Side chains at a nanobody interface with a STAS domain

A leucine on one of the target's helices sits at the center of this site, surrounded by side chains from both the framework and the loops of a nanobody. The target is a STAS domain protein from Methanoregulaceae. All structures and effects described here come from computation, not from experiment.

Target sequence: MELQCENRGEIRVVRVSGRIDSSNADEFSRDIRRVITGGSRQLLLDFAGVPYINSAGLRAVLVAAKSLKMPGDRCVICGLSPEVKEIFELAGFMNILRTYPSVDDAITHW

Starting nanobody: QVKLEESGGGSVQTGGSLRLTCAASGRTSNIAIMGWFRQAPGKEREFVSGIILEFGYTGYADSVKGRFTISRDNAKNTVDLQMNSLKPEDTAIYYCAARESLYTPYRPTYRSYWGQGTQVTVSS

A model of the two together, with the target as the first chain:
């Protein structure tokens, strides 16, 4: 699992590649926390490269969303594969997170 | 290898309550999430509620928040949906769903399991 970060204006785009499982979920959570504590309050997680996520990975996403709940904060996800989208749906994440098909779609509707 | 059985459906008047139970059997150790969807005649299936089994996070559709409560019983491998303050628009077939979180090199995708559904009818 690999993270690549870039900025689109004020939006910090974090591109995630690879599966998120028990071997790397703590590292994933820690890396996301560093982005947020580093001052990025407009966060876009691009999951286009994520074919699989387990419960520990879902917890990391939930923690990130909760950390960005202040007025003016935003945590958005894009690029969910159909299979990962179904797990987000059953977990109820679609009711607490905005999701878009792609980075460009998310930025257009920011 | 996972079987889901729903129970507790039935007919009730507006304002009434029902409790649905989903019992999971078989190779349940890899089930990560369980929850409920519903489908009314002529409508799309919609998410109702879910629970992440490992740490107990619960999610709800906006239409049921404050009225429905999902819970789990780890000893019985069951997930319950307590439905209070029922309305005619809650009338639907309620399906239990489960998502497996197993990943292997030759089967890298999730598996989904569905129950047969249980009818809930709420009369005026």
């Amino acid at each position: 699992m690999e993270l690549q970060c870039e900025n689109r204006g004020e939006i910090r785009v974090v591109r995630v590649s690879g599966r998120i499982d028990s071997s790397n979920a703590d590292e994933f959570s820690r890396d996301i926390r560093r982005v947020i504590t580093g001052g990025s309050r407009q966060l876009l997680l691009d999951f286009a490269g994520v074919p699989y996520i387990n419960s520990a990975g879902l917890r990391a996403v939930l923690v990130a969303a909760k950390s960005l709940k202040m007025p003016g904060d935003r945590c958005v996800i894009c690029g969910l594969s159909p299979e990962v989208k179904e797990i987000f749906e059953l977990a109820g994440f679609m009711n607490i997170l905005r999701t878009y098909p792609s980075v460009d779609d998310a930025i257009t509707h920011w | 290898q996972v079987k889901l059985e729903e129970s507790g459906g039935g007919s009730v008047q507006t304002g009434g309550s029902l409790r649905l139970t989903c019992a999971a059997s078989g190779r349940t150790s890899n089930i990560a999430i369980m929850g409920w969807f519903r489908q009314a005649p002529g409508k799309e299936r919609e998410f109702v509620s879910g629970i992440i089994l490992e740490f107990g996070y619960t999610g709800y559709a906006d239409s049921v928040k404050g009225r429905f409560t999902i819970s789990r019983d780890n000893a019985k491998n069951t997930v319950d949906l307590q439905m209070n303050s029922l309305k005619p628009e809650d009338t639907a077939i309620y399906y239990c769903a489960a998502r497996e979180s197993l990943y292997t090199p030759y089967r890298p995708t999730y598996r989904s399991y569905w129950g047969q559904g249980t009818q809930v009818t709420v009369s005026s």

Residues are numbered sequentially along each chain, not by an antibody scheme. The leucine is target L90, and at the start it is met by binder I33, F37, F47, A97 and R99. CDR2 lies against target S55, L58, R59, L62, A91 and F93, while CDR3 reaches target R19, Y52 and the helix around I87. The starting design is the current lead until a variant replaces it.

Trial 1 makes the change S101G in CDR3, which is predicted to be very harmful. The serine only grazes target Y52, yet with glycine the complex cannot be modelled reliably. So slight a contact does not explain the loss; glycine may make the loop too flexible.

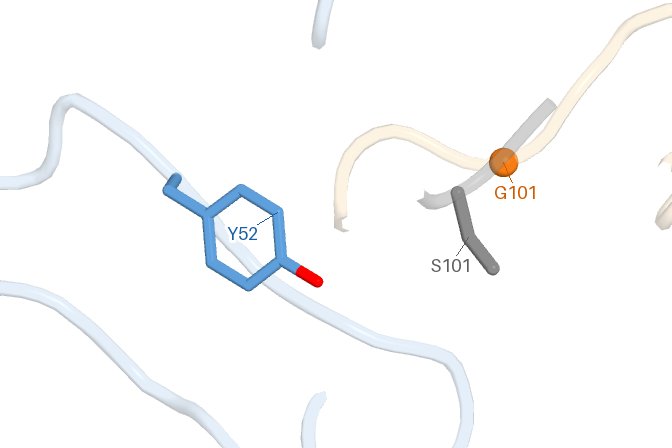
S101G near target Y52, with the old side chain in gray, the new one in orange and target residues in blue. Each close-up shows one of several predicted models, with close polar atoms joined by dashes; some don't hold up in repeat predictions, and the text doesn't count them.

In trial 2, CDR3 takes Y110F, and predicted affinity decreases sharply. The tyrosine rests against target Y52, E83, V84 and I87 and hydrogen bonds to the backbone of I53. Phenylalanine keeps most of the packing but loses that bond and the V84 contact, which suggests that the hydroxyl anchors the ring.

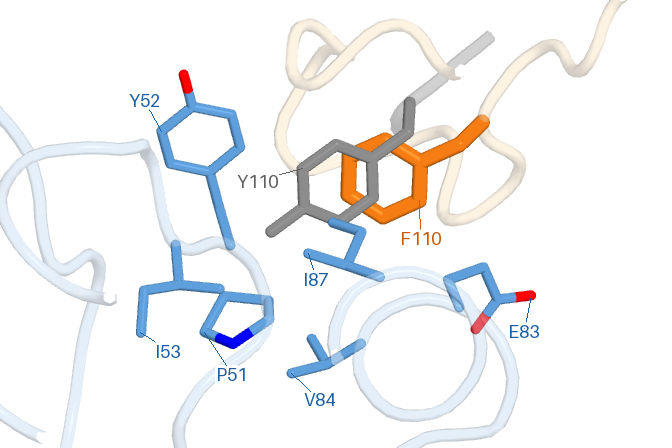
Y110F among target Y52, I53, E83, V84 and I87.

Trial 3, Y57R in CDR2, is expected to reduce affinity greatly. The tyrosine lies against target L62 and F93, whereas the arginine variant has no dependable placement. A charged, flexible side chain is probably a poor substitute for a ring on this hydrophobic patch.

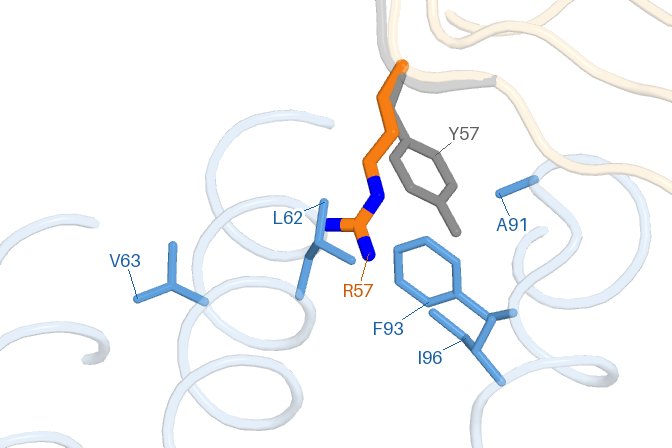
Y57R laid onto the earlier pose, near target L62, F93 and I96.

Trial 4 tests Y103Q in CDR3 and is predicted to be harmless. The ring's packing against target R19 and Y52 gives way to glancing contacts with these residues and D21. Apparently the ring is dispensable, but with nothing gained the change is not kept.

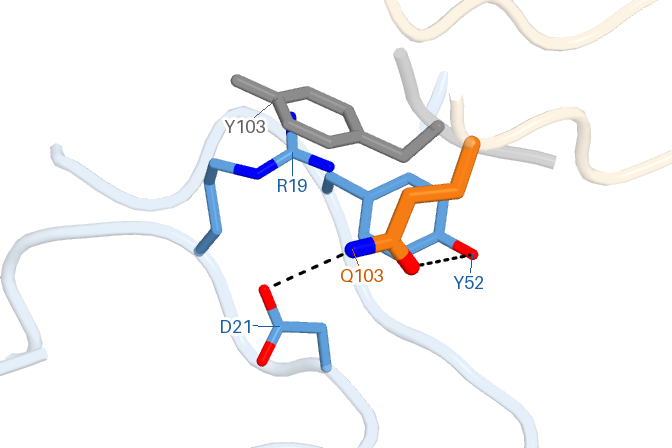
Y103Q beside target R19, D21 and Y52.

Trial 5 combines M34R in CDR1 with T109N in CDR3, and the variant is predicted to bind far worse. Beforehand, the methionine only brushes target L90 and the threonine has no lasting target contact; afterward, no reliable complex emerges. Position 34 usually faces the nanobody core, where a charge could disturb the fold, but the two changes cannot be separated.

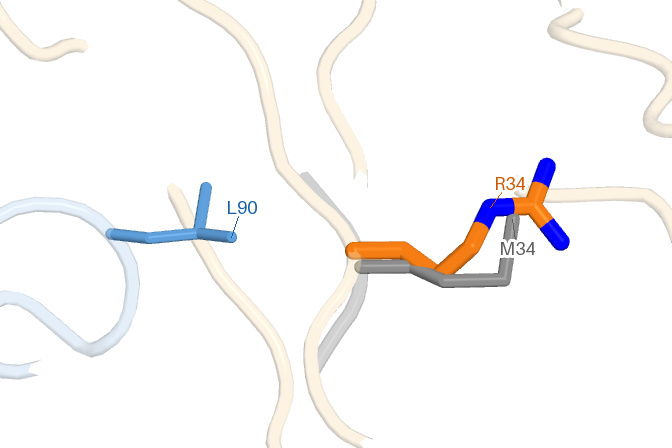
M34R near target L90.

Trial 6 brings F55Y to CDR2, and this is expected to hurt badly. The phenylalanine leans on target R59, while the tyrosine variant finds no convincing position on the target. The added hydroxyl may not fit, though the contacts do not show why.

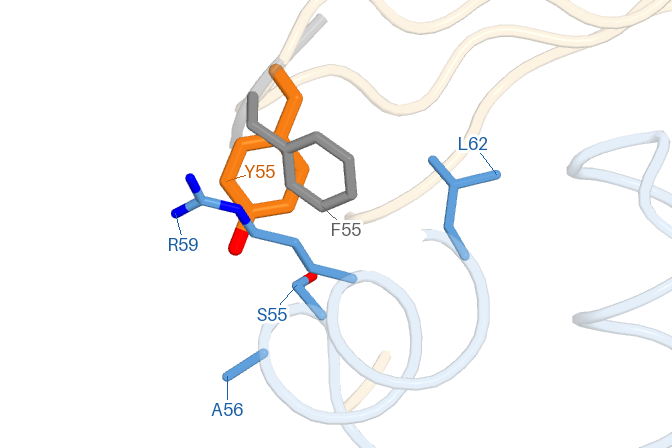
F55Y with target S55, A56, R59 and L62.

With L102F in CDR3, trial 7 leaves predicted affinity about the same. Both side chains merely skim target Y52, so the ring adds little. The current lead is still the starting design.

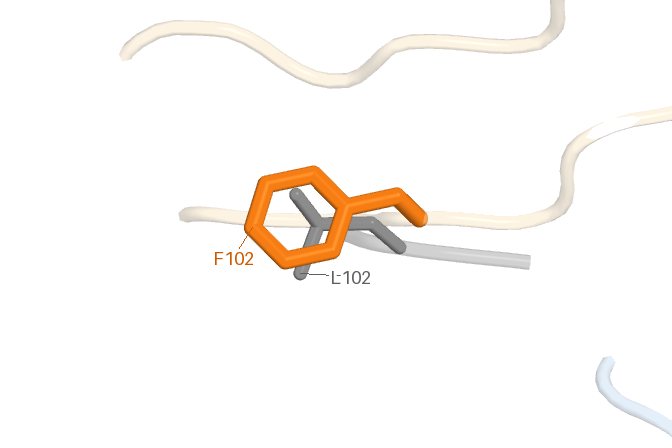
L102F, with no target residue close enough to be drawn.

Trial 8 makes the change S101W in CDR3, and predicted affinity increases. Where serine hardly reaches target Y52, tryptophan lies against target N54, S55, L58 and I87. Elsewhere, binder E54 gains a hydrogen bond to target S55 and binder P108 meets target R19, while binder Y103 leaves target Y52. The large ring seems to fill space that serine leaves empty. S101W is carried forward in the current lead.

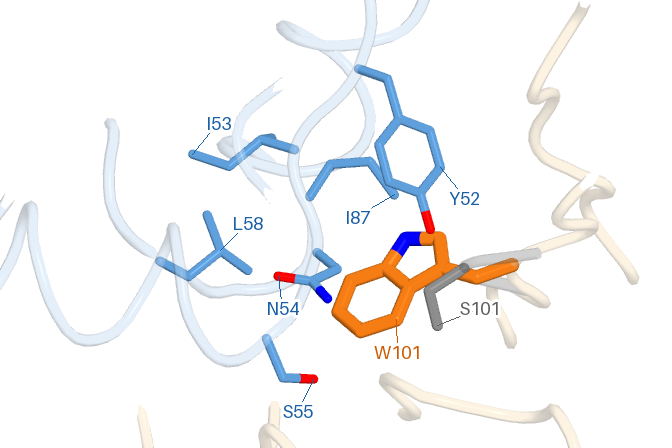
S101W among target Y52, N54, S55, L58 and I87.

Trial 9 pairs E54K with Y57R, both in CDR2, and is predicted to be very harmful. In the current lead, the glutamate hydrogen bonds to target S55 and the tyrosine covers target L62 and F93. The variant cannot be placed with any certainty. Given trial 3, Y57R may be enough to account for this, so the effect of the lysine is unknown.

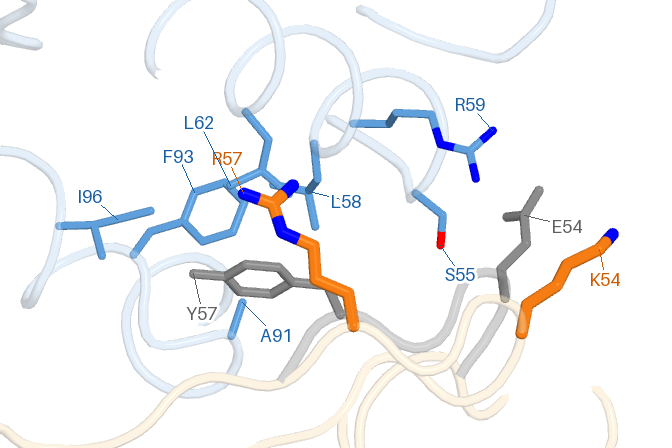
E54K and Y57R laid onto the earlier pose, near target S55, R59, L62 and F93.

Trial 10, E54D in CDR2, is expected to make little difference. The shorter acid still touches target S55 but no longer hydrogen bonds to it, so that bond appears to contribute little. Glutamate stays.

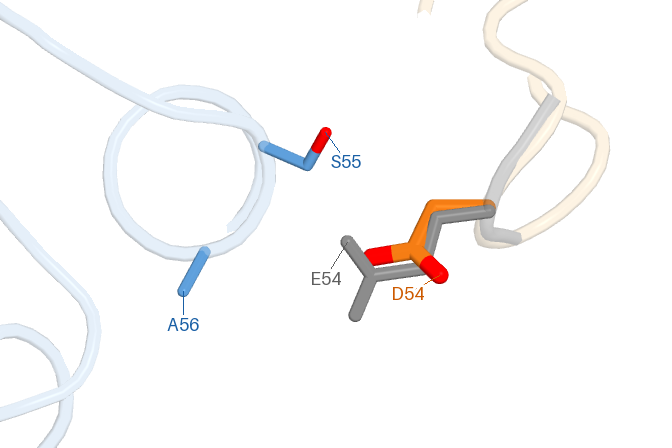
E54D beside target S55 and A56.

In trial 11, CDR3 receives R99L and P108L, which together are expected to reduce affinity. Each leucine keeps its predecessor's partners: target I87 and L90 for position 99, and target R19 and Y52 for position 108. However, binder F47 and A97 both lose target L90, and F47 trades target E89 for N95. New hydrogen bonds, from binder W101 to target S55 and binder Y110 to target E86, seem not to make up for the looser fit around L90. Neither change is kept.

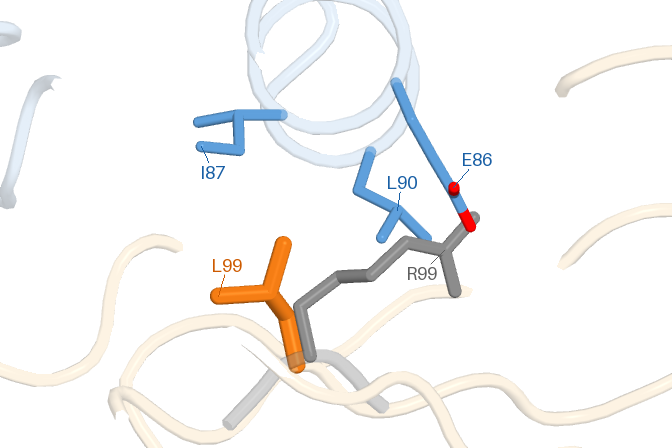
R99L with target E86, I87 and L90.

Trial 12 introduces G35W in CDR1, and the design is predicted to bind much worse. The glycine sits just within reach of target L90. Tryptophan instead meets target G92 and I96, with the nanobody in a different orientation, probably because the original arrangement has no room for it.

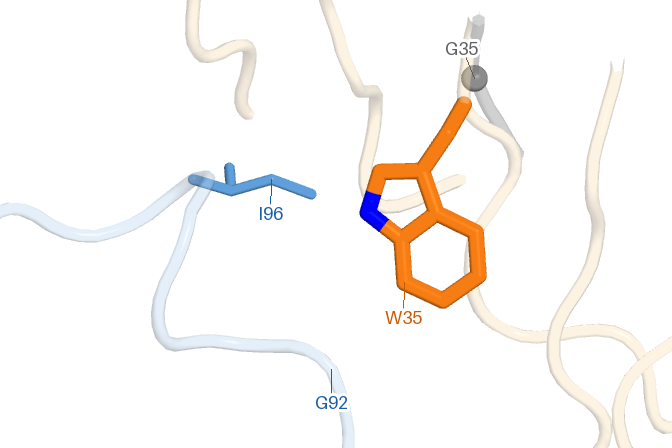
G35W with the old binder laid onto the new pose, near target G92 and I96.

Trial 13 joins G50S in CDR2 to P108D in CDR3, and predicted affinity decreases steeply. The glycine has only marginal contact with target L90, whereas serine hydrogen bonds to the backbone of target L90 and A91. Aspartate keeps the proline's contacts with target R19 and Y52 and adds a salt bridge to R19. But binder F47 loses target E89 and L90, and binder I52 loses target L58. The new polar bonds apparently cannot repay the lost packing, though either change could be responsible.

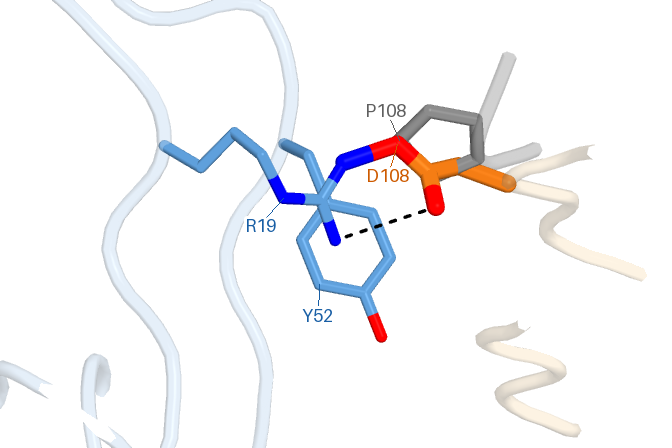
P108D beside target R19 and Y52.

Trial 14 tries Y57V in CDR2, which is expected to hurt greatly. Valine still reaches target L62 but not F93. Binder F55 gains target A56, while binder E54 and A97 lose their packing on target S55 and L90, respectively. Taken with the arginine result, this suggests that position 57 needs both reach and a broad hydrophobic face.

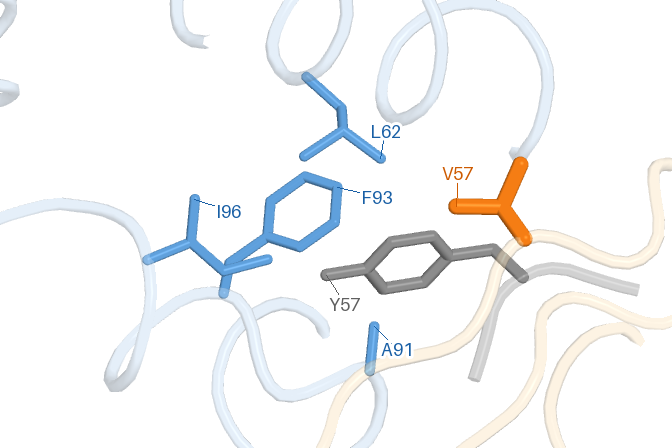
Y57V near target L62, A91, F93 and I96.

Trial 15, Y110N in CDR3, is predicted to be harmful. The tyrosine's packing on target Y52, E83 and I87 and its bond to the I53 backbone dwindle to faint contacts with E83 and I87. Binder A97 also loses target L90, and binder P108 loses target Y52. Considering phenylalanine too, although it is tested in a different lead, neither a ring nor a short polar group seems sufficient alone.

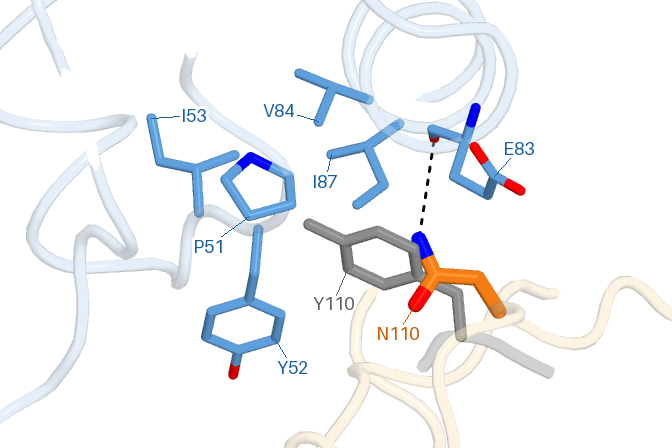
Y110N among target Y52, I53, E83 and I87.

Trial 16 puts A32I into CDR1 and is expected to enhance affinity. Alanine lightly touches target S55, and isoleucine extends such light contact to target I53, L58 and I87. The clearer differences lie elsewhere. Binder W101 shifts from target N54 and S55 to P51 and E83, the backbone of binder Y60 hydrogen bonds to target N95, and binder Y110 loses target Y52. The benefit may therefore be indirect, arising as neighbors resettle. A32I joins S101W in the current lead.

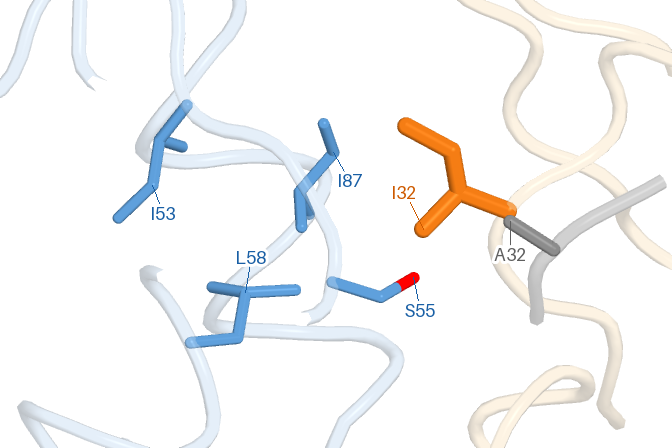
A32I with target I53, S55, L58 and I87.

In trial 17, the CDR1 change I33L is predicted to be harmless. Leucine keeps the contacts with target L90 and A91 and adds I87, but the backbones of binder T104 and P105 lose hydrogen bonds to target R19. Gain and loss may cancel, and the current lead stands.

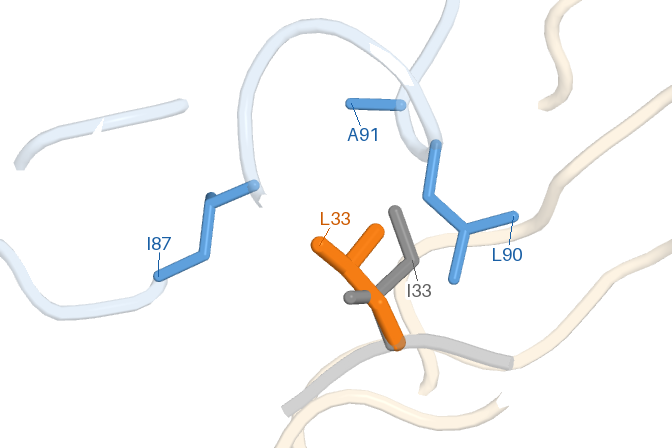
I33L against target I87, L90 and A91.

Trial 18 makes I33W at the same position, and predicted affinity decreases greatly. Isoleucine fits against target L90 and A91, but tryptophan yields no trustworthy model of the complex. This spot is probably too tight for so large a ring.

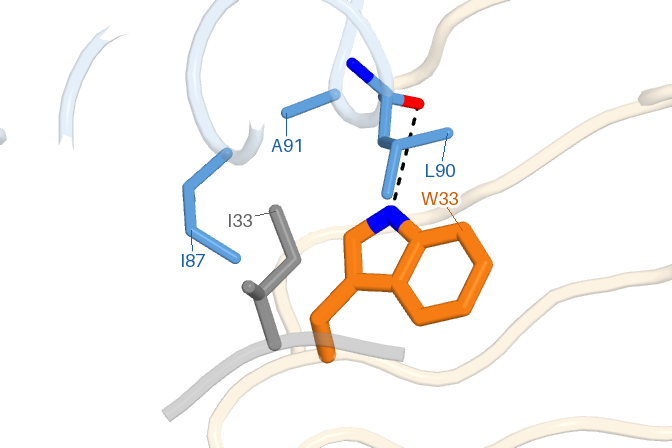
I33W near target I87, L90 and A91.

Trial 19 combines I33V in CDR1 with T58A in CDR2, and the variant is predicted to bind better. Valine retains target L90 and A91 and adds I87, while binder position 58 has no steady target contact before or after. A compact side chain may sit more comfortably against the helix. However, leucine makes the same contacts without a benefit, so contacts alone do not explain the gain, and neither change can take sole credit. Both are kept.

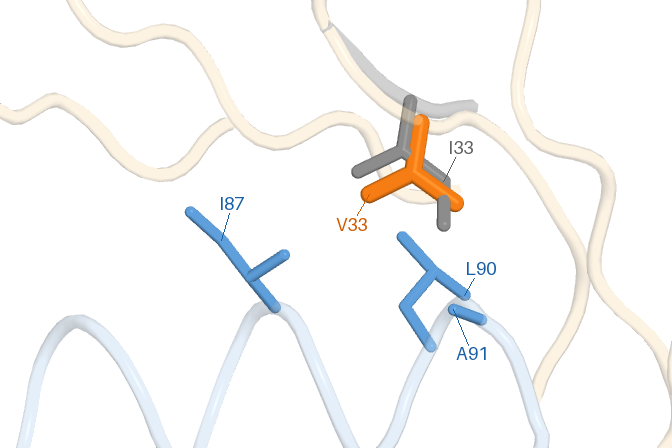
I33V against target I87, L90 and A91.

The best design overall carries A32I, I33V, T58A and S101W, and it is predicted to bind far better than the start, with a confidently modelled interface.

Final nanobody: QVKLEESGGGSVQTGGSLRLTCAASGRTSNIIVMGWFRQAPGKEREFVSGIILEFGYAGYADSVKGRFTISRDNAKNTVDLQMNSLKPEDTAIYYCAAREWLYTPYRPTYRSYWGQGTQVTVSS

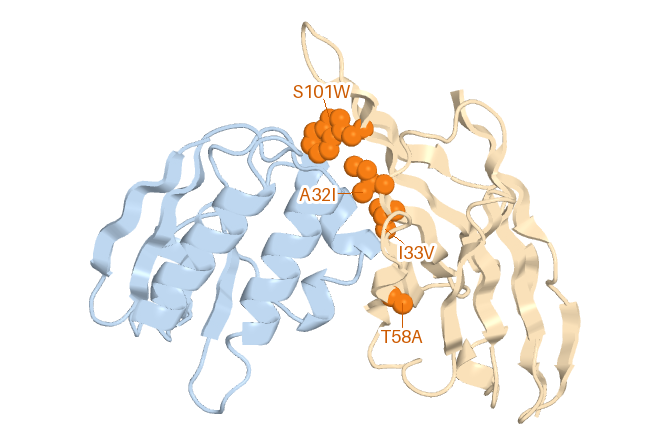
The whole final complex, with the target in pale blue, the binder in pale orange and side chains that differ from the start as orange spheres.

Against this target, the predictions favor a close hydrophobic fit around I87, L90 and A91, supplied by binder I32, V33, F37, F47 and A97. Binder R99 adds to that packing and forms a salt bridge with target E86. Position 33 suits a modest aliphatic side chain. In CDR2, the favored residues are phenylalanine at 55, against target R59, and tyrosine at 57, spanning target L62 and F93, with binder I52 alongside. In CDR3, position 101 has room for tryptophan, which ends up against target P51, Y52, E83, V84 and I87. Position 110 does best with tyrosine, which offers both a ring and a hydrogen bond, made to target E86 in the final model. Binder positions 54, 102 and 103 tolerate aspartate, phenylalanine and glutamine, respectively.

The predictions argue against tryptophan at binder positions 33 and 35, glycine at 101, tyrosine at 55, and giving up the tyrosines at 57 and 110. They also disfavor combinations that loosen the packing around target L90, even when new hydrogen bonds or a salt bridge come in exchange.